The starting design was an antibody Fv, paired heavy and light variable domains, set against a largely helical patch of the quinol monooxygenase YgiN from Streptomyces. All structures and binding outcomes here were computed, and none was measured in an experiment.

Target sequence: MNALNKPQEDLRTTVVIAGRVFVPVEEVETFVAEARATSYPLAAANPGNVLMSFCVEDAATGAVTVLEQWTSQEALDRHVATPEITALLTAWGPRIRNEVRRFDVDETDLRS

Starting design: VH: EVQLVESGGGLVQPGGSLRLSCAASGFDISDHFMHWVRQAPGKGLEWVGWIDLFADSTDYADSVKGRFTISADTSKNTAYLQMNSLRAEDTAVYYCARLRVNRDYWGQGTLVTVSS VL: DIQMTQSPSSLSASVGDRVTITCRASQDIIGLLAWYQQKPGKAPKLLIYSADKLKSGVPSRFSGSGSGTDFTLTISSLQPEDFATYYCQQESLVSRTFGQGTKVEIK

The predicted pose of the binder on its target:
């Protein structure tokens, strides 16, 4: 009678990465261009990617909105393990303030 | 139930080779990153490398790169660590592990001793 | 790779004490940090993931906090079974780098 105790990791739980990155204002356009050029083709080739978006929120403060959706933690790990992505994170990590968070979520259809 | 069982540890001379096995049950290794982590006697944990069979890729710590190779046989649900050009500092208990964000599974470890 | 530096390397404490262990990452890892417990002769066990989330079955006297580069593991009232070595591990890169460990010994 343990069907109600099934592990959450076997459910259709997605992983969402969401928040802001703050980049020096003189580098914000370079950051977004590099992030998109590296991340978008690789995410498109990863069947576990649902959404990948880097957008300037406020150029005056260097604010960039980051939104990613993945079908599993393993899909996200695979993306991060890609050498080009690892290089991007390593190169920009010391130069940005990162306020991005990771969420485990169940999808809900808002039309219902 | 998830289980990982390492085997193949033993005594080997410097410059020698040894292959470790990690037999997995309760999950398909093709769906997960498999990690090797080692611990020298009286020392801390050191990540050695990982394999992702889905993407057919691996990565290694600088201390073992070029000498160690991680592979797997999906028909046996088993990962391997091939260790070549062994050195005294490679003496350690070697663990295989499945390390997810919210769950960890470790084998019992297998001791490798590199000594003349 | 991301270097993880723990403090202290060891400490002595009595049953009932509040114990605090810190971990510093060499770069911003957001909240992507795990804490492991290891007893002699055994494999490590996950206690805390994502900086502050308790793994199922771990006693509530364990808690984690921190974000960015500075993280803390707290044991609110030390029990006899808590004498062990504790490791932080970054979850930001797949390479899973560990701190050097903190040994908690009985006083």
């Amino acid at each position: 009678m343990n069907a109600l105790n099934k592990p959450q990791e076997d459910l259709r739980t997605t992983v969402v990465i969401a928040g802001r990155v703050f980049v020096p204002v003189e580098e914000v356009e370079t950051f977004v261009a590099e992030a998109r050029a590296t991340s978008y083709p690789l995410a498109a080739a990863n069947p576990g990617n649902v959404l990948m978006s880097f957008c300037v929120e406020d150029a005056a403060t260097g604010a960039v909105t980051v939104l990613e959706q993945w079908t599993s933690q393993e899909a996200l790990d695979r993306h991060v393990a890609t050498p080009e992505i690892t290089a991007l994170l390593t190169a920009w990590g010391p130069r940005i303030r990162n306020e991005v968070r990771r969420f485990d979520v169940d999808e809900t259809d808002l039309r219902s | 139930e998830v289980q990982l069982v390492e085997s193949g540890g033993g005594l080997v001379q410097p410059g020698g080779s040894l292959r470790l096995s990690c037999a997995a049950s309760g999950f398909d290794i093709s769906d997960h990153f498999m990690h090797w982590v080692r611990q020298a006697p009286g020392k801390g944990l050191e990540w050695v490398g990982w394999i992702d069979l889905f993407a057919d890729s691996t990565d290694y710590a600088d201390s073992v790169k070029g000498r160690f190779t991680i592979s797997a046989d999906t028909s046996k649900n088993t990962a391997y660590l091939q260790m070549n050009s062994l050195r005294a500092e490679d003496t350690a208990v070697y663990y295989c592990a499945r390390l997810r964000v919210n769950r960890d599974y470790w084998g019992q470890g297998t001791l490798v001793t590199v000594s003349s | 790779d991301i270097q993880m530096t723990q403090s202290p390397s060891s400490l002595s404490a009595s049953v009932g004490d509040r114990v605090t262990i810190t971990c510093r990452a060499s770069q911003d890892i957001i909240g992507l940090l795990a804490w492991y417990q290891q007893k002699p002769g055994k494999a490590p066990k996950l206690l805390i993931y994502s900086a502050d989330k308790l793994k199922s079955g771990v006693p509530s006297r364990f808690s984690g906090s921190g974000s960015g580069t500075d993280f803390t593991l707290t044991i609110s009232s030390l029990q006899p079974e808590d004498f062990a070595t504790y490791y932080c591990q970054q979850e930001s890169l797949v390479s899973r780098t560990f701190g050097q460990g903190t040994k908690v010994e009985i006083k």

Residues are numbered sequentially along each chain, and those marked heavy or light belong to the antibody. Charge featured strongly in the starting pose. Heavy Arg100 formed a salt bridge with the target's Glu74, heavy Asp52 with its Arg78, and light Arg96 with its Asp77. Heavy Phe33 and Trp50 lay along the same helix, while heavy Arg98 and Arg103 paired with the target's Glu9. Light Ile30 and Leu32 rested on the stretch from target Asn98 to Arg102. Each new design was made from the best so far, the parent, and compared with it.

The first design changed heavy arginine 100 to lysine, which appeared neutral for predicted binding. Arginine had lain against the target's Glu9 and Glu74, forming a salt bridge with the latter. Lysine kept that bridge and leaned on target Gln73 in place of Glu9, suggesting that either long, positive side chain could serve. The parent stayed.

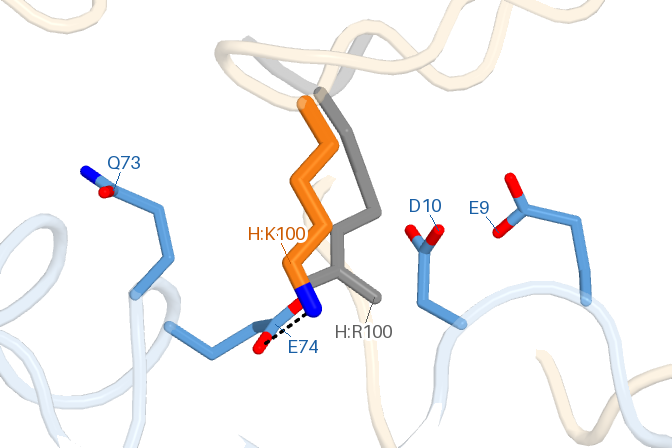
Heavy arginine 100 to lysine near target Glu9, Gln73 and Glu74, with the old side chain gray, the new one orange and target residues blue. Here and below, any dashes link polar atoms that lie close in one sampled model; the text goes by what most predictions agree on, which may be fewer bonds.

Changing heavy histidine 32 to tyrosine and heavy phenylalanine 54 to serine was likely beneficial for binding, according to the prediction. In CDR-H1, histidine had hydrogen-bonded to the target's Glu74; the longer tyrosine packed against that residue and hydrogen-bonded to target Asp10. In CDR-H2, serine gave up most of the phenylalanine's contact with target Arg78. Nearby, heavy Val2 and Tyr105 settled against target Glu9, while heavy Arg103 lost its salt bridge there. Neither mutation could be credited alone, and both went into the new parent.

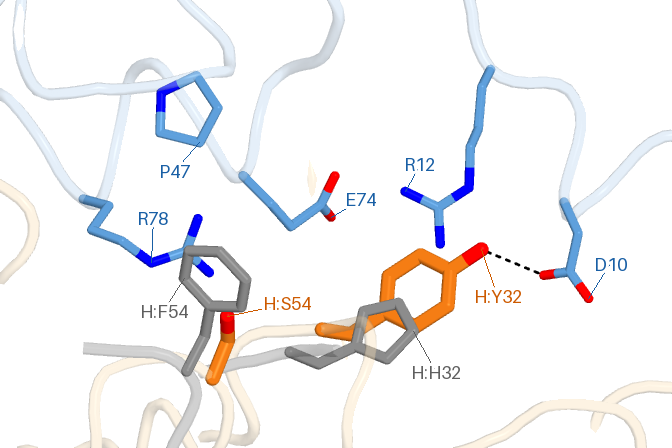
Heavy histidine 32 to tyrosine and phenylalanine 54 to serine, with target Asp10, Glu74 and Arg78.

For heavy arginine 100 to serine, predicted binding was far lower. Serine is short and uncharged, so it could not replace the salt bridge from CDR-H3 to the target's Glu74, and the complex no longer had a reliable pose. Since lysine had been tolerated, the likely requirement was a positive charge with enough reach. The mutation was dropped.

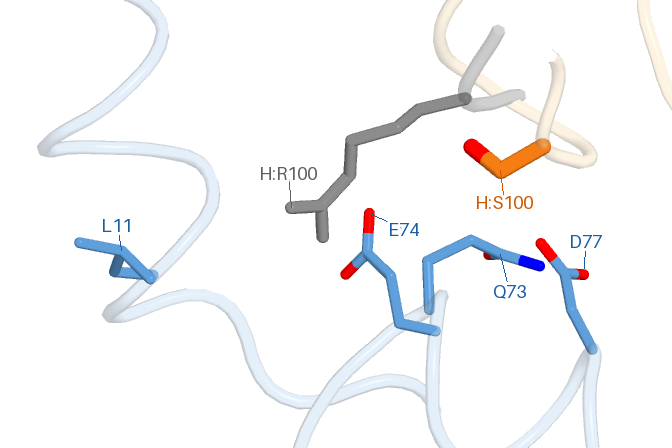
Heavy arginine 100 to serine, with target Gln73, Glu74 and Asp77.

Two mutations in CDR-H3, heavy arginine 103 to leucine and heavy tyrosine 105 to leucine, strongly disfavored binding in the model. Both original residues had touched the target's Glu9, the tyrosine also through a hydrogen bond. Leucine offers a carboxylate no polar partner, which may have mattered, but the variant's placement was too uncertain to show what happened. Neither mutation was kept.

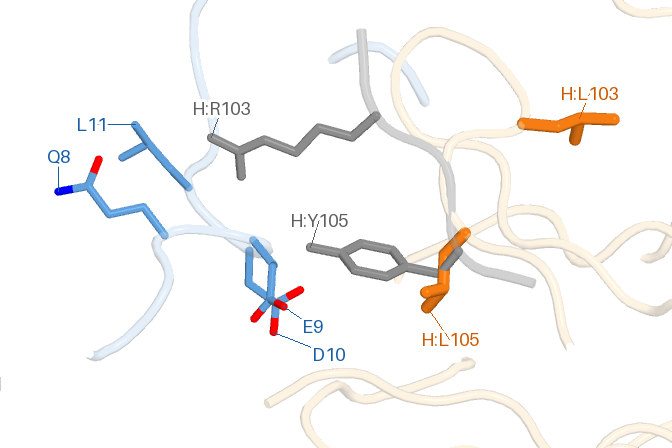
Heavy arginine 103 and tyrosine 105, each to leucine, overlaid on the parent's pose near target Gln8, Glu9 and Asp10.

Predicted affinity went down sharply for the design combining heavy arginine 100 to serine with heavy arginine 103 to lysine. The arginines had contacted the target's Glu74 and Glu9, respectively, and the variant had no dependable pose. Serine at 100 had already caused such a drop alone, so this said little about lysine at 103, except that it provided no rescue. The parent stood.

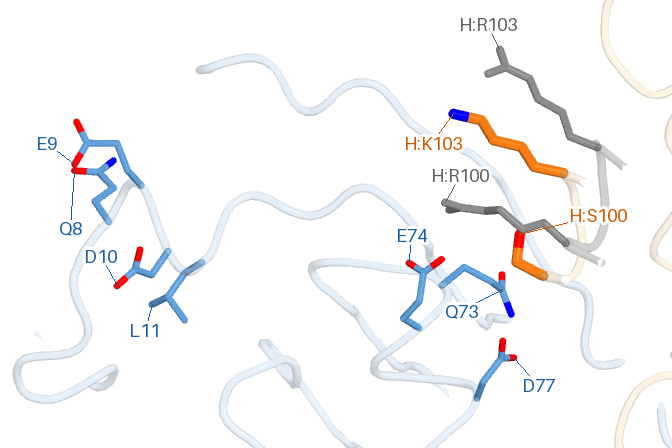
Heavy arginine 100 to serine and arginine 103 to lysine, with target Glu9, Gln73 and Glu74.

The bottom line on heavy phenylalanine 33 to tyrosine with heavy arginine 103 to asparagine was much poorer predicted binding. The phenylalanine had nestled against the target's Glu74, Asp77 and Arg78, where an extra hydroxyl might have been hard to fit. Asparagine also shortened the side chain that had touched target Glu9. With no trustworthy pose, the two effects could not be separated, and both mutations were discarded.

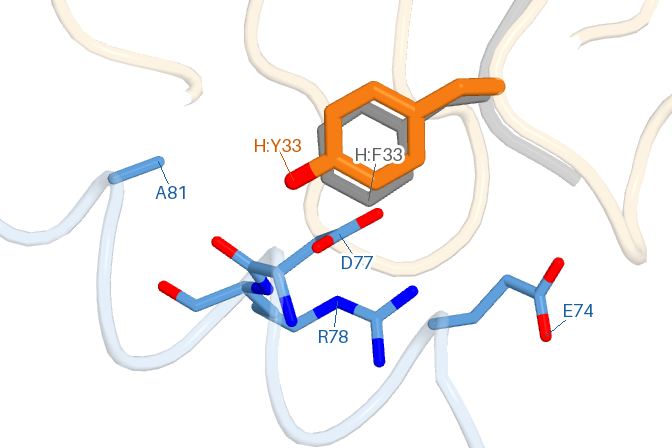
Heavy phenylalanine 33 to tyrosine, overlaid on the parent's pose beside target Glu74, Asp77 and Arg78.

Heavy arginine 100 to asparagine, together with light serine 50 to glutamine, appeared to compromise predicted binding severely. The serine, in CDR-L2, had only grazed the target's Arg102, whereas the arginine had held the bridge to target Glu74. The model could not place this variant with confidence. Losing the charge at heavy 100 again was a plausible cause, though the glutamine may have contributed. The parent was unchanged.

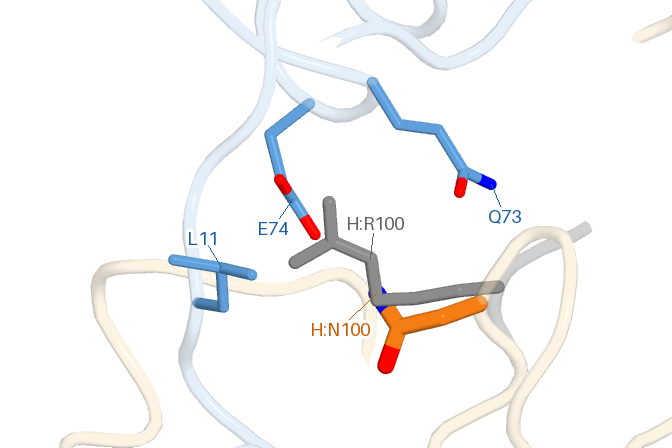
Heavy arginine 100 to asparagine, overlaid on the parent's pose near target Gln73 and Glu74.

Relative to the parent, light leucine 93 to tryptophan was predicted to be about neutral. From CDR-L3, leucine had just brushed the target's Val80, while the larger indole reached target Thr86 and Leu89. Heavy Val2 meanwhile lost touch with target Glu9. The new packing brought no clear net gain, and the mutation was not adopted.

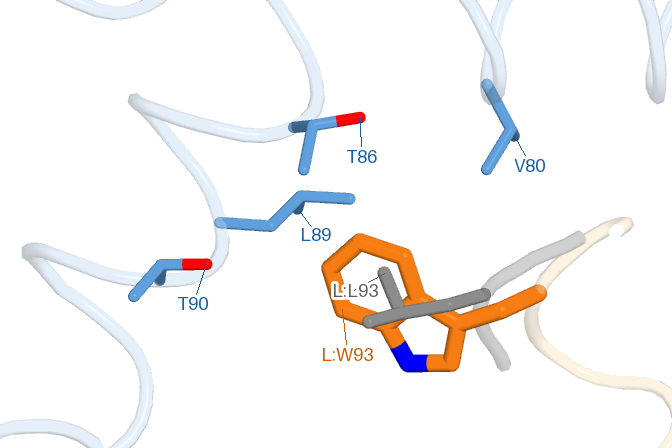
Light leucine 93 to tryptophan, with target Val80, Thr86, Leu89 and Thr90.

For light serine 92 to phenylalanine, computed binding was higher. Serine had made only marginal contact with the target's Val80, but the phenyl ring packed against target Leu89, a natural partner for a nonpolar group. Light Asp28 also gained contact with target Asn98, while heavy Val2 and Tyr105 stopped packing against target Glu9. Covering hydrophobic surface probably outweighed those losses, and this design became the parent.

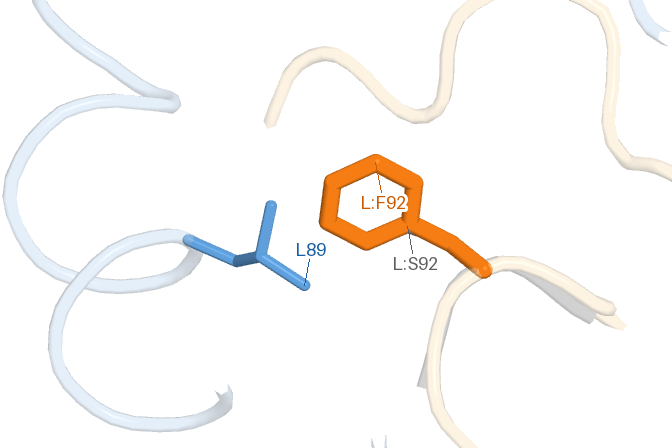
Light serine 92 to phenylalanine beside target Leu89.

Within CDR-H1, heavy glycine 26 to aspartate and heavy tyrosine 32 to asparagine together disfavored predicted binding. Glycine had skimmed the target's Gln8, and aspartate found no lasting contact. Asparagine hardly reached target Glu74, on which the tyrosine ring had rested. Lost packing could explain the decline, as could a change in loop shape on replacing glycine. Neither mutation was carried forward.

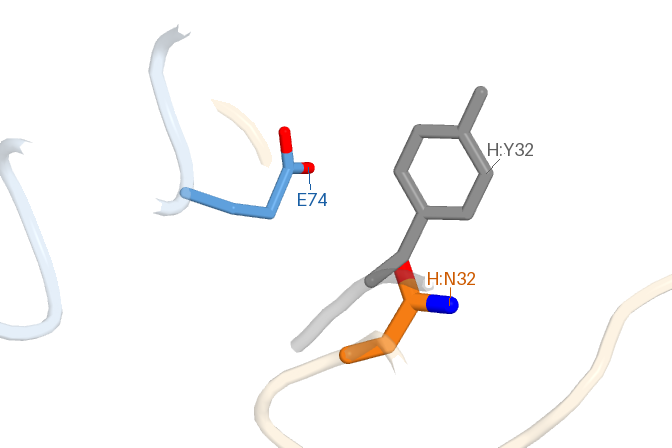
Heavy tyrosine 32 to asparagine near target Glu74.

Predicted affinity fell with light isoleucine 30 to threonine plus light arginine 96 to tryptophan. The smaller, more polar threonine still touched the target's Asn98 but lost isoleucine's hold on target Val100. Tryptophan gave up the salt bridge to target Asp77 and made no consistent contact in return. Either loss might have been responsible, and the parent was retained.

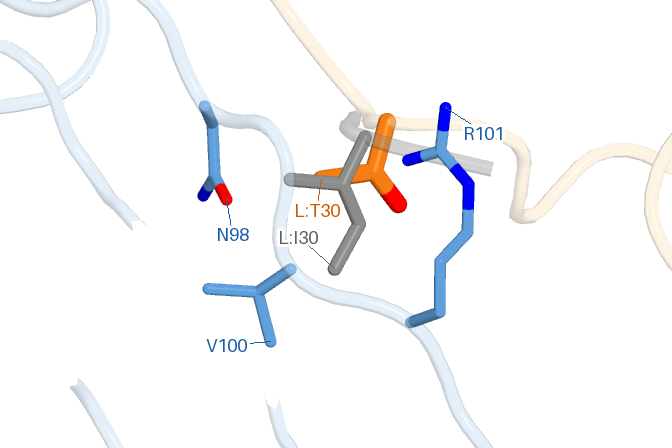
Light isoleucine 30 to threonine, with target Asn98, Val100 and Arg101.

The verdict on heavy leucine 99 to valine was poorer predicted binding. Leucine had made only glancing contact with the target's Gln73, and valine had none that persisted. So small a difference does not explain the result, although a beta-branched residue might have shifted CDR-H3 right beside heavy Arg100. Leucine stayed.

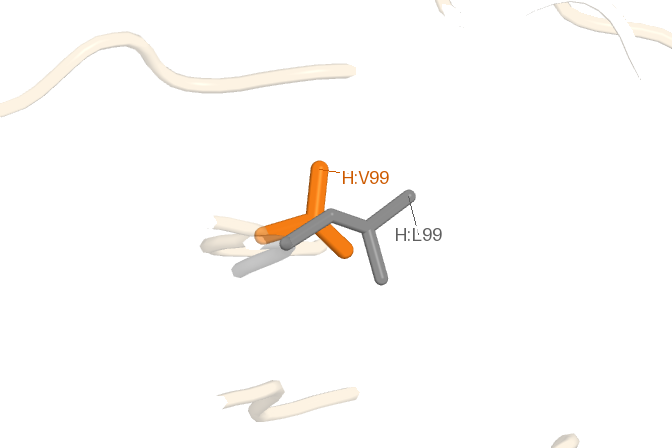
Heavy leucine 99 to valine, with no target residue close enough to be drawn.

Light leucine 93 to tryptophan, this time next to light Phe92, appeared to boost predicted binding greatly. Leucine had sat loosely by the target's Val80, Thr86 and Leu89, and tryptophan packed against all of them. Heavy Tyr105 gained a hydrogen bond to target Glu9, while light Asp28 lost its contacts with target Asn98 and light Val94 slipped off target Val80.

This parent differed from the one in the earlier tryptophan design only at light 92, so the phenylalanine may have helped seat the indole on this mostly nonpolar patch. A mutation's value can depend on its neighbors. The design became the new parent.

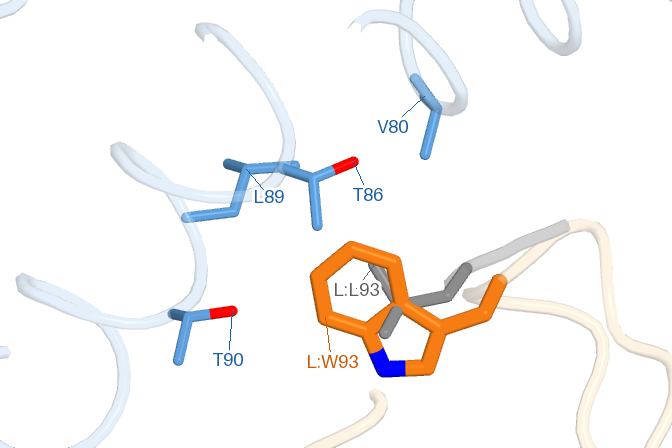
Light leucine 93 to tryptophan, shown with target Val80, Thr86, Leu89 and Thr90.

Heavy aspartate 52 to histidine was predicted to be highly detrimental relative to the parent. Aspartate had formed the CDR-H2 salt bridge with the target's Arg78. Histidine is bulkier and lacks the negative charge, and the variant had no convincing pose. It was set aside.

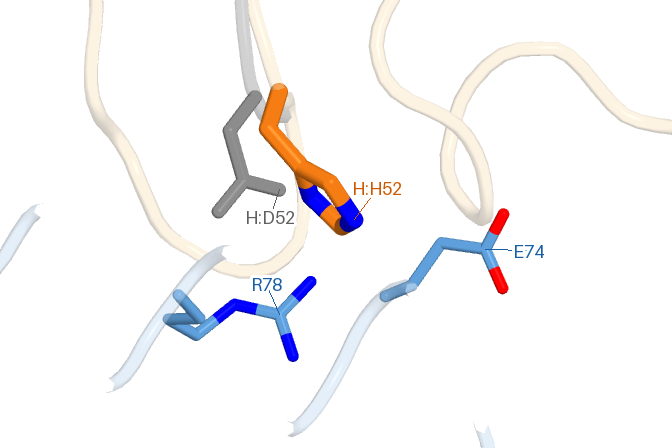
Heavy aspartate 52 to histidine, overlaid on the parent's pose near target Glu74 and Arg78.

For heavy aspartate 52 to asparagine, modelled binding was far lower, and the pose was again uncertain. This was a cleaner comparison, because asparagine nearly matches aspartate in size and shape. Together, the two substitutions pointed to the negative charge opposite the target's Arg78 as the important feature. Aspartate remained.

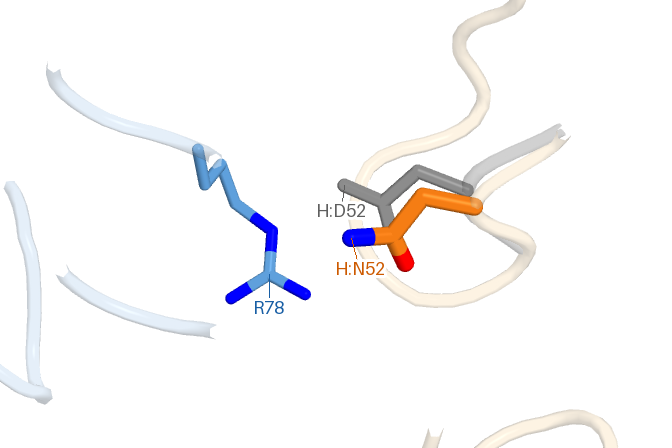
Heavy aspartate 52 to asparagine, overlaid on the parent's pose beside target Arg78.

Heavy serine 54 to tyrosine, combined with heavy arginine 103 to glutamine, favored binding in the prediction. Where serine had scarcely met the target's Arg78, tyrosine packed against it, as aromatic rings often do with arginine. Glutamine gave up the packing and salt bridge that arginine had in this parent with target Glu9, and heavy Tyr105 lost its hydrogen bond there. The mutations were not tested separately, but the gain suggested that the Glu9 contacts were dispensable. Both were kept.

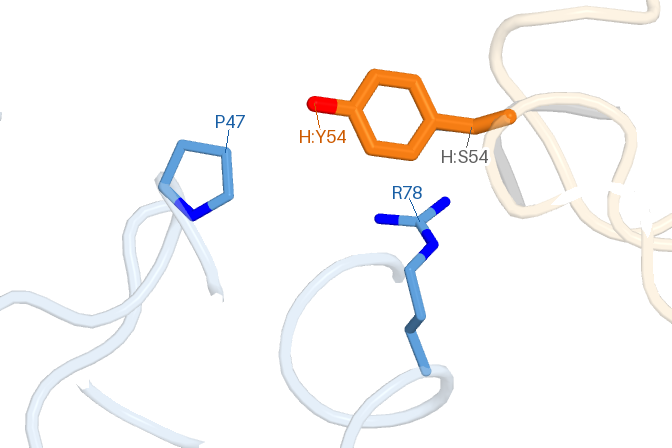
Heavy serine 54 to tyrosine, with target Pro47 and Arg78.

That design was the best overall, with a confidently modelled interface and much better predicted binding than the start. It carried heavy Tyr32, Tyr54 and Gln103, along with light Phe92 and Trp93.

Final design: VH: EVQLVESGGGLVQPGGSLRLSCAASGFDISDYFMHWVRQAPGKGLEWVGWIDLYADSTDYADSVKGRFTISADTSKNTAYLQMNSLRAEDTAVYYCARLRVNQDYWGQGTLVTVSS VL: DIQMTQSPSSLSASVGDRVTITCRASQDIIGLLAWYQQKPGKAPKLLIYSADKLKSGVPSRFSGSGSGTDFTLTISSLQPEDFATYYCQQEFWVSRTFGQGTKVEIK

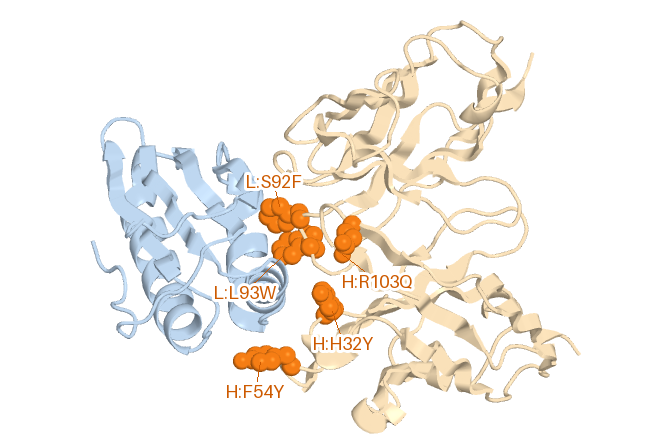
The whole final complex, with the target pale blue, the antibody pale orange and side chains that differ from the start as orange spheres.

Against this target, the predictions favored matched charges along the helix: arginine or lysine at heavy 100 for the target's Glu74, and aspartate at heavy 52 for its Arg78. With less direct evidence, they also favored arginine at light 96 for target Asp77. Aromatic rings at heavy 32, 33 and 54 packed around these charges in the best design, though none was tested alone and serine at heavy 54 was tolerated.

The largest predicted gain came from tryptophan at light 93, covering target Val80, Thr86 and Leu89, once phenylalanine was in place at light 92. Contacts with target Glu9 seemed negotiable. The predictions argued most strongly against removing the charge at heavy 52 or 100. They also discouraged valine at heavy 99 and, more tentatively, smaller polar residues at heavy 32 or light 30.